# Binding a loop-rich surface on an immunity protein

A surface made largely of loops and small residues poses a chemical problem: there is little side chain to grip, and any polar backbone group that a binder buries must give up its hydrogen bonds to water. The site considered here, on the Immunity protein 35 domain-containing protein from Mycobacteriales, has this character.

Target sequence: MDYHQGMNGISKEAARARAESALADMGIGVEVSILDNSVLETETAWYFPYNSTEYIAHGTVSAALAGNLPVKVPKDGTAIGYDLPPGRR

Starting minibinder, 66 residues: PKWGPALDPQDQALIDLVIDLARKDPAKRAEYLAKLEQFRANFLKTPAAKEDAARLKAEIDKIKAL

Here is the predicted structure of the unmutated complex.
Amino acid sequence: MDYHQGMNGISKEAARARAESALADMGIGVEVSILDNSVLETETAWYFPYNSTEYIAHGTVSAALAGNLPVKVPKDGTAIGYDLPPGRR
Amino acid sequence: PKWGPALDPQDQALIDLVIDLARKDPAKRAEYLAKLEQFRANFLKTPAAKEDAARLKAEIDKIKAL
Repeated sequence: MDYHQGMNGISKEAARARAESALADMGIGVEVSILDNSVLETETAWYFPYNSTEYIAHGTVSAALAGNLPVKVPKDGTAIGYDLPPGRR
Repeated sequence: PKWGPALDPQDQALIDLVIDLARKDPAKRAEYLAKLEQFRANFLKTPAAKEDAARLKAEIDKIKAL
């Protein structure tokens, strides 16, 4: 029943909110949105890939990002970072 | 595969699209090359993508020679 690795595991919704906050604080010069259909959960973390809101909404290539690291939200509450999922190293 | 596993399929498809646009559209080539340099800058921040960064540099250089 508890697939979040036990006590204080972060739900997808809570992790997403933290990821959005981290992205807002990053100040990367363009508005970004999480690619909700590409979110990955591992045993230890949530990974939130993102792109510019303009590219997601309209396909505007001049606004597109590529190679940007997903937001990593560890389930154990340690610091949020930007990192590749384990299978993509 | 053309790109390494550090780049997800959506990134790979986007990079290939922008490369193709830069080759086929001389009027916007400088714009597309600038976008490819932005992608390359992201690759350089990721150790797992260093080979992809070198490959993208080679593609950029080929396009600049057109």

All structures and outcomes here come from computation, with nothing measured in an experiment. Each trial makes replacements in the baseline, the best binder so far, and is compared with it.

## The binder's helices and opening loop

Trial 1 makes A6E and F43M, and the model finds binding far less likely. In the baseline, loop residue A6 hydrogen-bonds through its backbone to target R88, while F43 in helix 2 covers target G67. The variant has no reliable predicted placement, so neither replacement can be singled out.

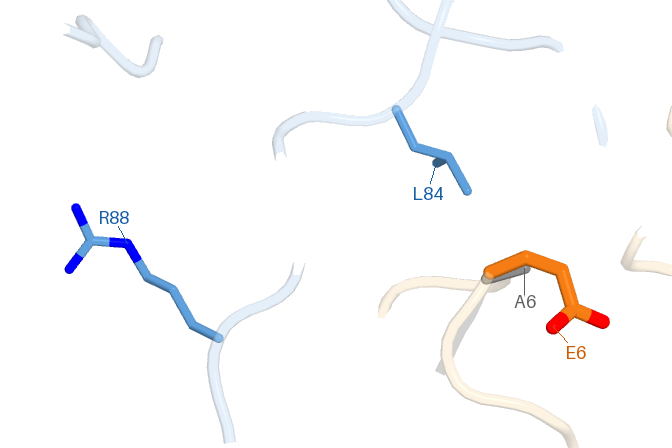
A6E near target L84 and R88, with the old side chain gray, the new one orange and target residues blue. Only one of the repeated predictions is pictured each time, with dashes for its possible hydrogen bonds; some don't hold up in repeat predictions, and the text doesn't count them.

Trial 2 pairs K35H with F39L and is far less likely to bind, by the model. From helix 2, K35 hydrogen-bonds to the backbone of target S62 and A64, and F39 lies against target L65 and A66. No dependable complex emerges; perhaps the shorter side chains cannot reach these partners.

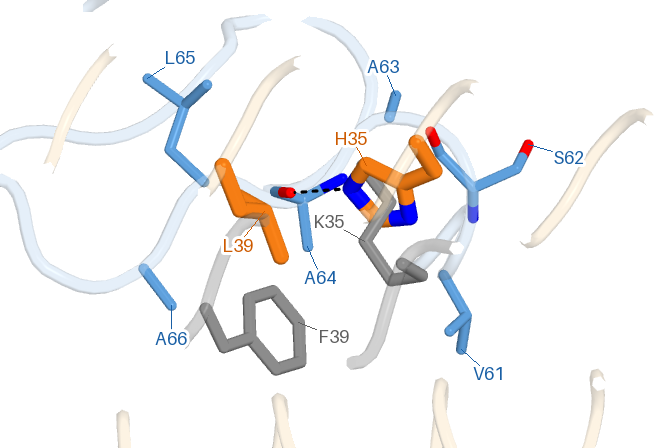
K35H and F39L beside target V61 through A66.

With L7Q, I15F, L17P and F39L, trial 3 makes predicted binding much less likely. L7 and L17 only graze the target, whereas I15 and F39 both meet target A66. The variant cannot be placed with confidence. Proline lacks a backbone NH and may disrupt helix 1, though its effect is not isolated.

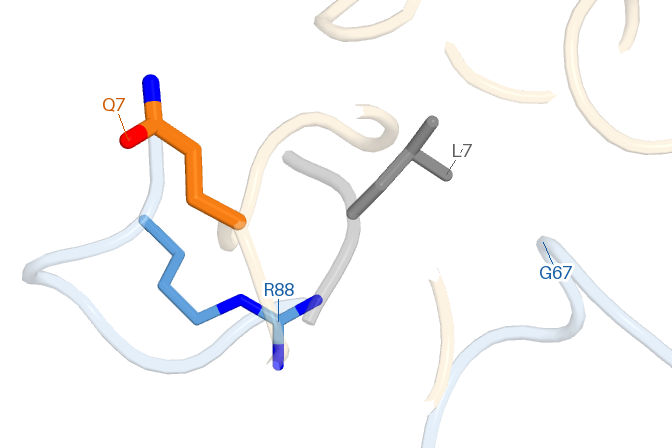
L7Q near target G67 and R88, overlaid on the earlier pose.

Trial 4 combines D11E and L21D, and the modelled chance of binding falls sharply. D11 hydrogen-bonds to the backbone of target G67, and L21 touches target V61. The new arrangement is uncertain, but a carboxylate beside nonpolar valine is a plausible cost.

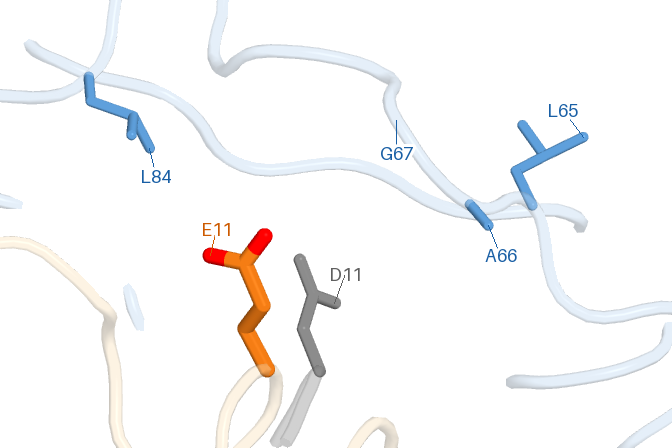
D11E beside target L65, A66, G67 and L84.

Trial 5 introduces L14K, I15V, Y32Q and F39G, leaving binding far less likely by the model. The original residues form a largely nonpolar face against target Y55, V61 and A64 through A66. Adding charge while removing rings probably erodes that face, and no trustworthy pose remains.

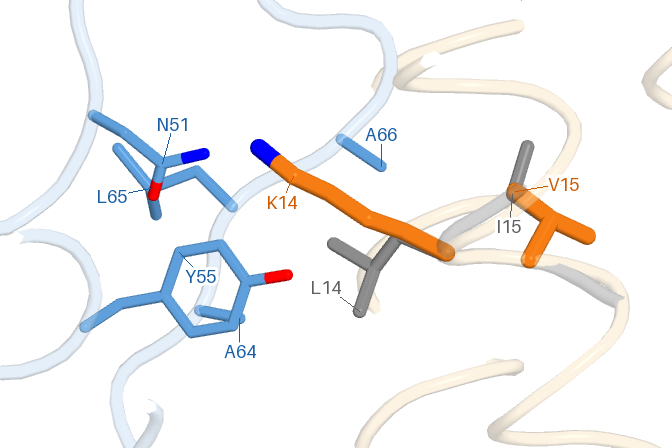
L14K and I15V near target Y55, A64 and A66, overlaid on the earlier pose.

## The flanking loops and the nonpolar face

In trial 6, T46F alone makes the design less likely to bind, by the model. Threonine contacts target L69 and L84, but phenylalanine keeps only L69. Binder P5 also loses its backbone hydrogen bond to target R88, and binder A48 leaves target R89, suggesting that the ring displaces nearby loops.

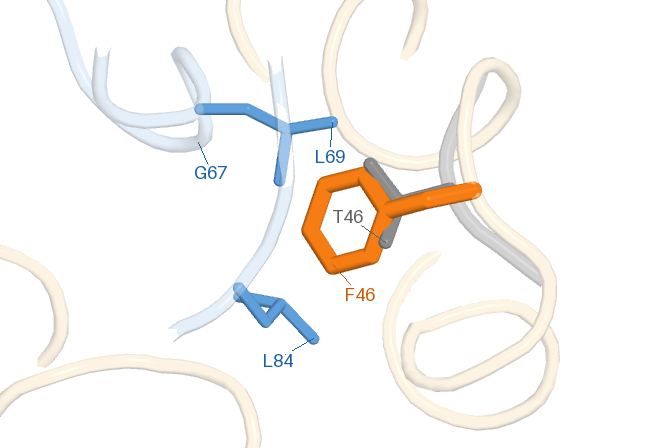
T46F beside target G67, L69 and L84.

In trial 7, A49Q alone makes the design more likely to bind, by the model. Alanine has no steady partner, while glutamine brushes target G67 and L69. Binder A6 gains target L84, but A6 and D8 lose interactions with target R88, as binder A48 does with target R89. These contacts do not readily explain the gain. Q49 joins the baseline.

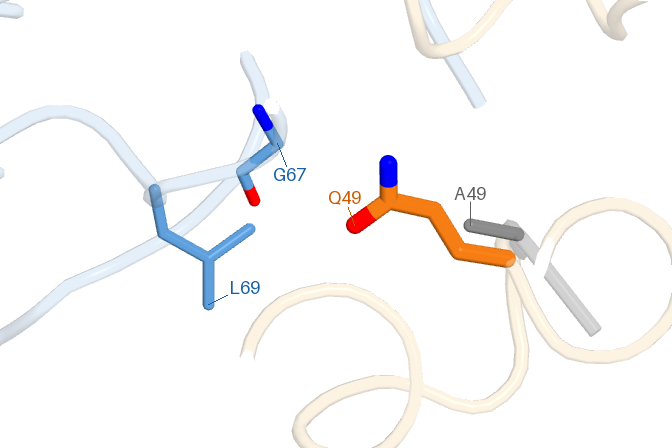
A49Q beside target G67 and L69.

Trial 8 makes L7Y, D11A, L14V and T46G, and predicted binding becomes far less likely. Alanine cannot reproduce the D11 side-chain hydrogen bond to target G67, valine offers target Y55 and A64 less reach, and glycine offers target L69 no side chain. Without a reliable pose, the causes remain unresolved.

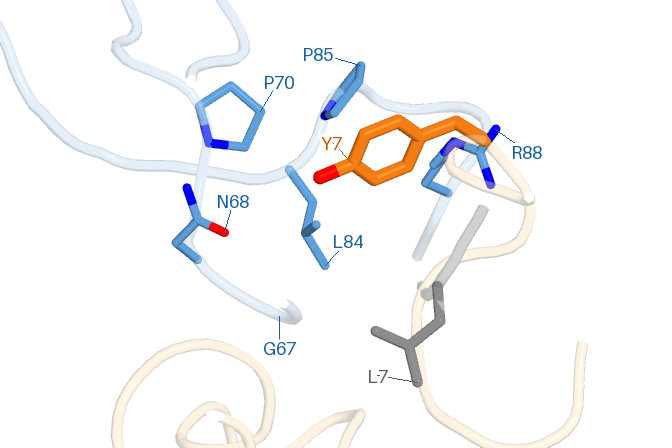
L7Y near target G67, L84 and R88, overlaid on the earlier pose.

For trial 9, with P5R, L14Y, L17F and F39V, the model judges binding much less likely. Rings enter helix 1 where it faces target Y55, V61 and A64, while helix 2 loses its ring against target L65 and A66. Redistributing bulk may spoil the fit, and no convincing complex is predicted.

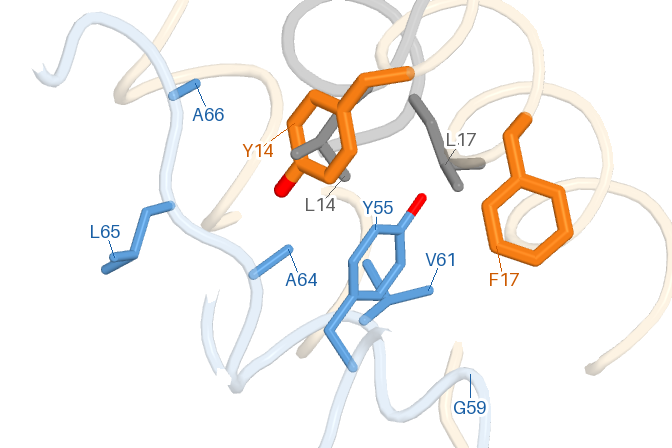
L14Y and L17F near target Y55, V61 and A64.

Trial 10 brings together P5A, L21V, F39S and T46L and is far less likely to bind in the model. The original residues meet target R88, V61, A66 and L69, respectively, and the variant's placement is unclear. Every replacement of F39 so far accompanies a large decline, which suggests that its ring matters, although it never changes alone.

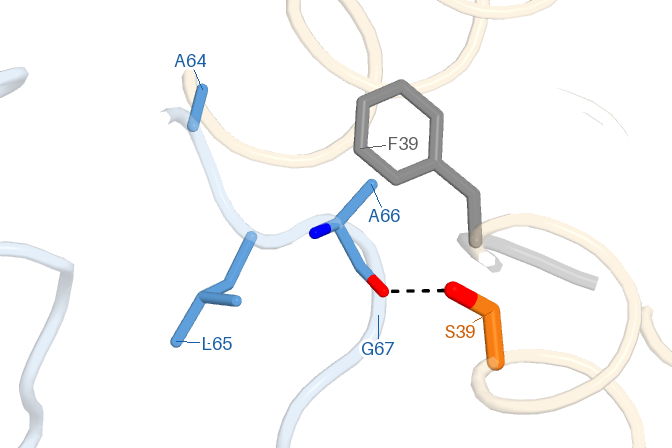
F39S beside target A64 through G67.

## The target's central loop and terminal arginines

Trial 11 makes V18I and N42R, and the model finds binding more likely. Either residue at position 18 only skims target V61. N42 hydrogen-bonds to the backbone of target A66, whereas the longer arginine bonds to that of target N68 and lies along G67 and L69. The pose shifts: binder D11 loses its contacts, and binder D8 gains a salt bridge with target R88. Arginine seems the likelier driver, but this is untested, and both replacements carry forward.

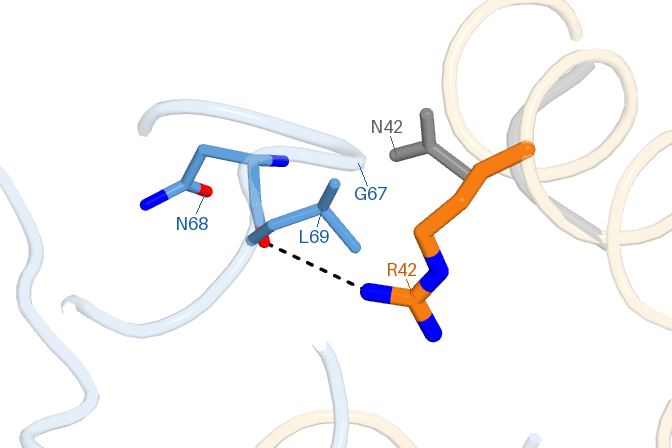
N42R near target G67, N68 and L69, with the old binder overlaid on the new pose.

D11E, A27E, Y32F and Q38R, in trial 12, raise the modelled likelihood of binding. E11 now grazes target N68, and position 27 remains without a steady partner. F32 keeps target V61 but gives up S62, while R38 rests against target A66 as glutamine does. The contacts offer no clear explanation, and all four replacements enter the baseline. Since D11E is tolerated here, L21D looks more suspect in trial 4, though the backgrounds differ.

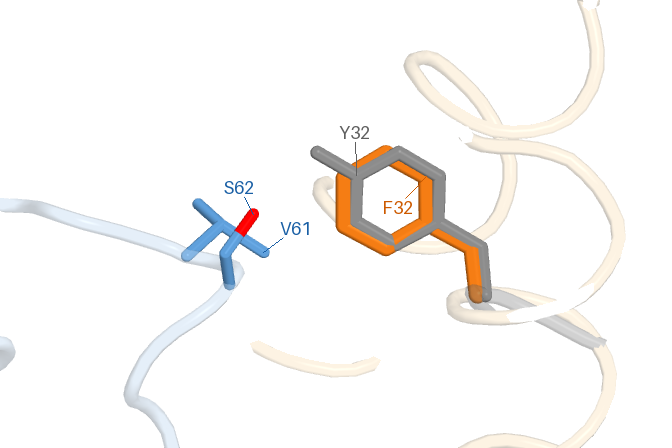
Y32F beside target V61 and S62.

Trial 13 tests D8T alone, and binding is far less likely by the model. Neutral threonine loses the salt bridge with target R88 and scarcely reaches it; binder A6 also leaves that arginine. New contacts from binder F43 to target G67 through L69 do not compensate, suggesting that the charge pair anchors this edge.

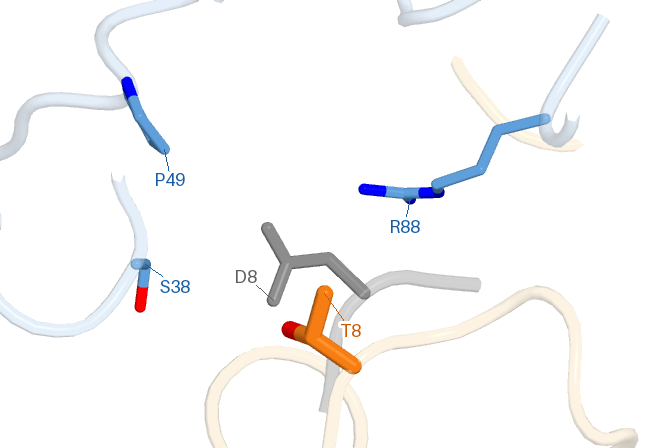
D8T near target S38, P49 and R88.

## The patch around target Y55 and its surroundings

Trial 14 tests L14F alone, which greatly lowers the predicted chance of binding. Leucine nestles against target Y55 and A64, but with phenylalanine the binder finds no dependable placement. Both are hydrophobic, so shape probably matters here.

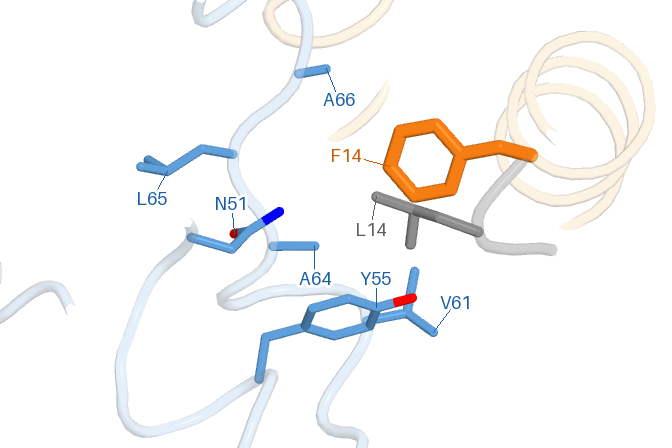
L14F near target N51, Y55 and A64.

Trial 15 combines E11D, L14I, I18M and A48G, and the model rates binding far less likely. In a shifted pose, D11 regains the backbone of target G67, I14 adds target A66, and M18 settles against target V61 and A64. However, G48 loses alanine's backbone hydrogen bond to target R89, and binder A6, Q10 and L21 lose target R88, L35 and V61. These losses may outweigh the central gains.

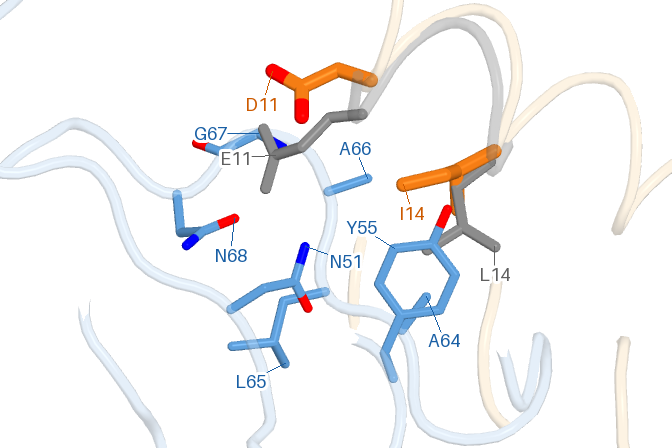
L14I and E11D near target Y55, A64 and G67, with the old binder overlaid on the new pose.

With E11Y, K35M, P47E and A48Y, trial 16 is much less likely to bind, by the model. The pose shifts, and Y11 hydrogen-bonds to the backbone of target Y50. Methionine still touches target S62 but, lacking lysine's ammonium group, cannot donate hydrogen bonds to the S62 and A64 backbone. Y48 stays against target R89 without the backbone bond. Either loss could contribute.

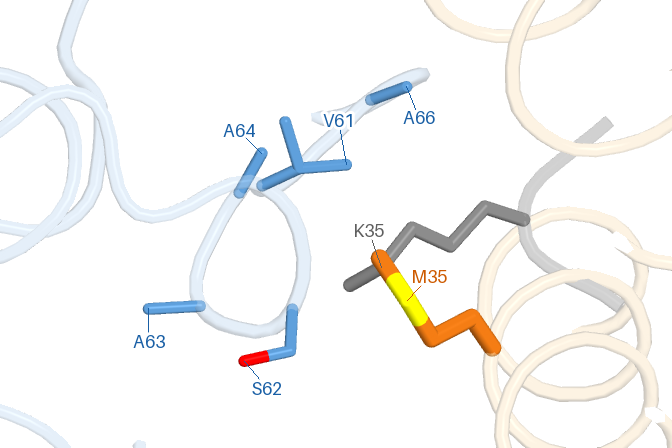
K35M near target S62, A64 and A66.

Trial 17 introduces A6W, L14W, T46Y and P47D, making predicted binding far less likely. W6 keeps target R88, W14 adds target A66, and Y46 gains target L69, L84 and a hydrogen bond to D83. Yet binder D8 loses its salt bridge, as in trial 13, which may cost more than the rings supply.

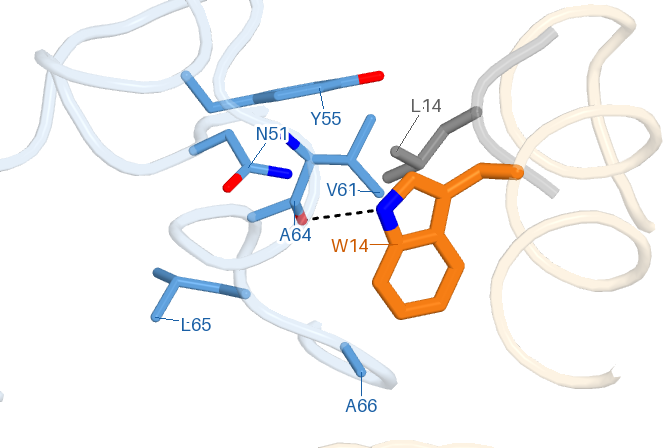
L14W near target Y55, A64 and A66.

Trial 18 makes A6W, E31Q, R42T and P47W, and the modelled likelihood of binding drops steeply. Position 6 trades target R88 for L69, L84 and R89, while W47 has no steady partner. Q31 loses glutamate's hydrogen bond to target S62, and T42 keeps target G67 but loses L69 and the bond to N68. The missing hydrogen bonds are plausible causes.

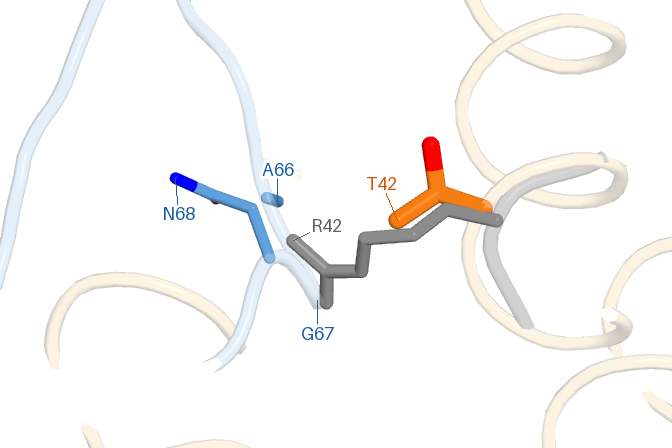
R42T near target A66, G67 and N68, with the old binder overlaid on the new pose.

## The whole interface

The best design comes from trial 12 and carries D11E, V18I, A27E, Y32F, Q38R, N42R and A49Q. By the model, it is far more likely to bind than the starting design.

Final sequence: PKWGPALDPQEQALIDLIIDLARKDPEKRAEFLAKLERFRARFLKTPAQKEDAARLKAEIDKIKAL

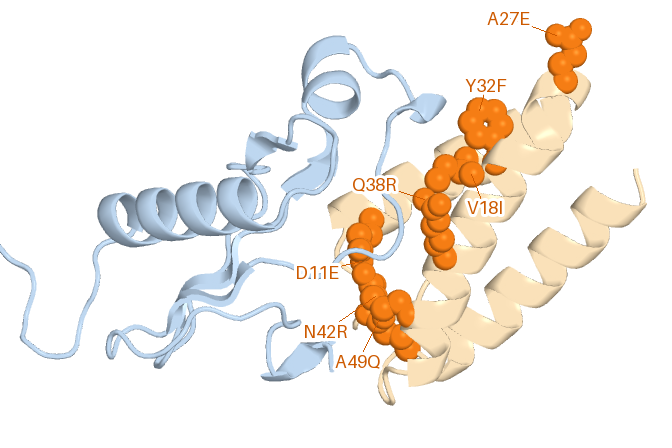
The final complex, with the target pale blue, the binder pale orange and side chains that differ from the start as orange spheres.

The predictions favor a closely fitted nonpolar face bordered by polar anchors. Single replacements give the clearest support for leucine at binder position 14, against target Y55 and A64, and for negatively charged aspartate at position 8, paired with target R88.

Grouped replacements more tentatively favor phenylalanine at binder position 39 over target A66 and G67, and nonpolar side chains at 21 and 32 beside target V61. They also favor long hydrogen-bond donors, binder K35 and R42, for the target's loop backbone, along with binder E31 for target S62 and binder A48 for target R89.

The predictions discourage aromatic bulk at binder positions 14 and 46 and, less certainly, charge in the nonpolar face or proline within helix 1. Added contact tends not to pay in the model when it comes at the expense of the polar anchors.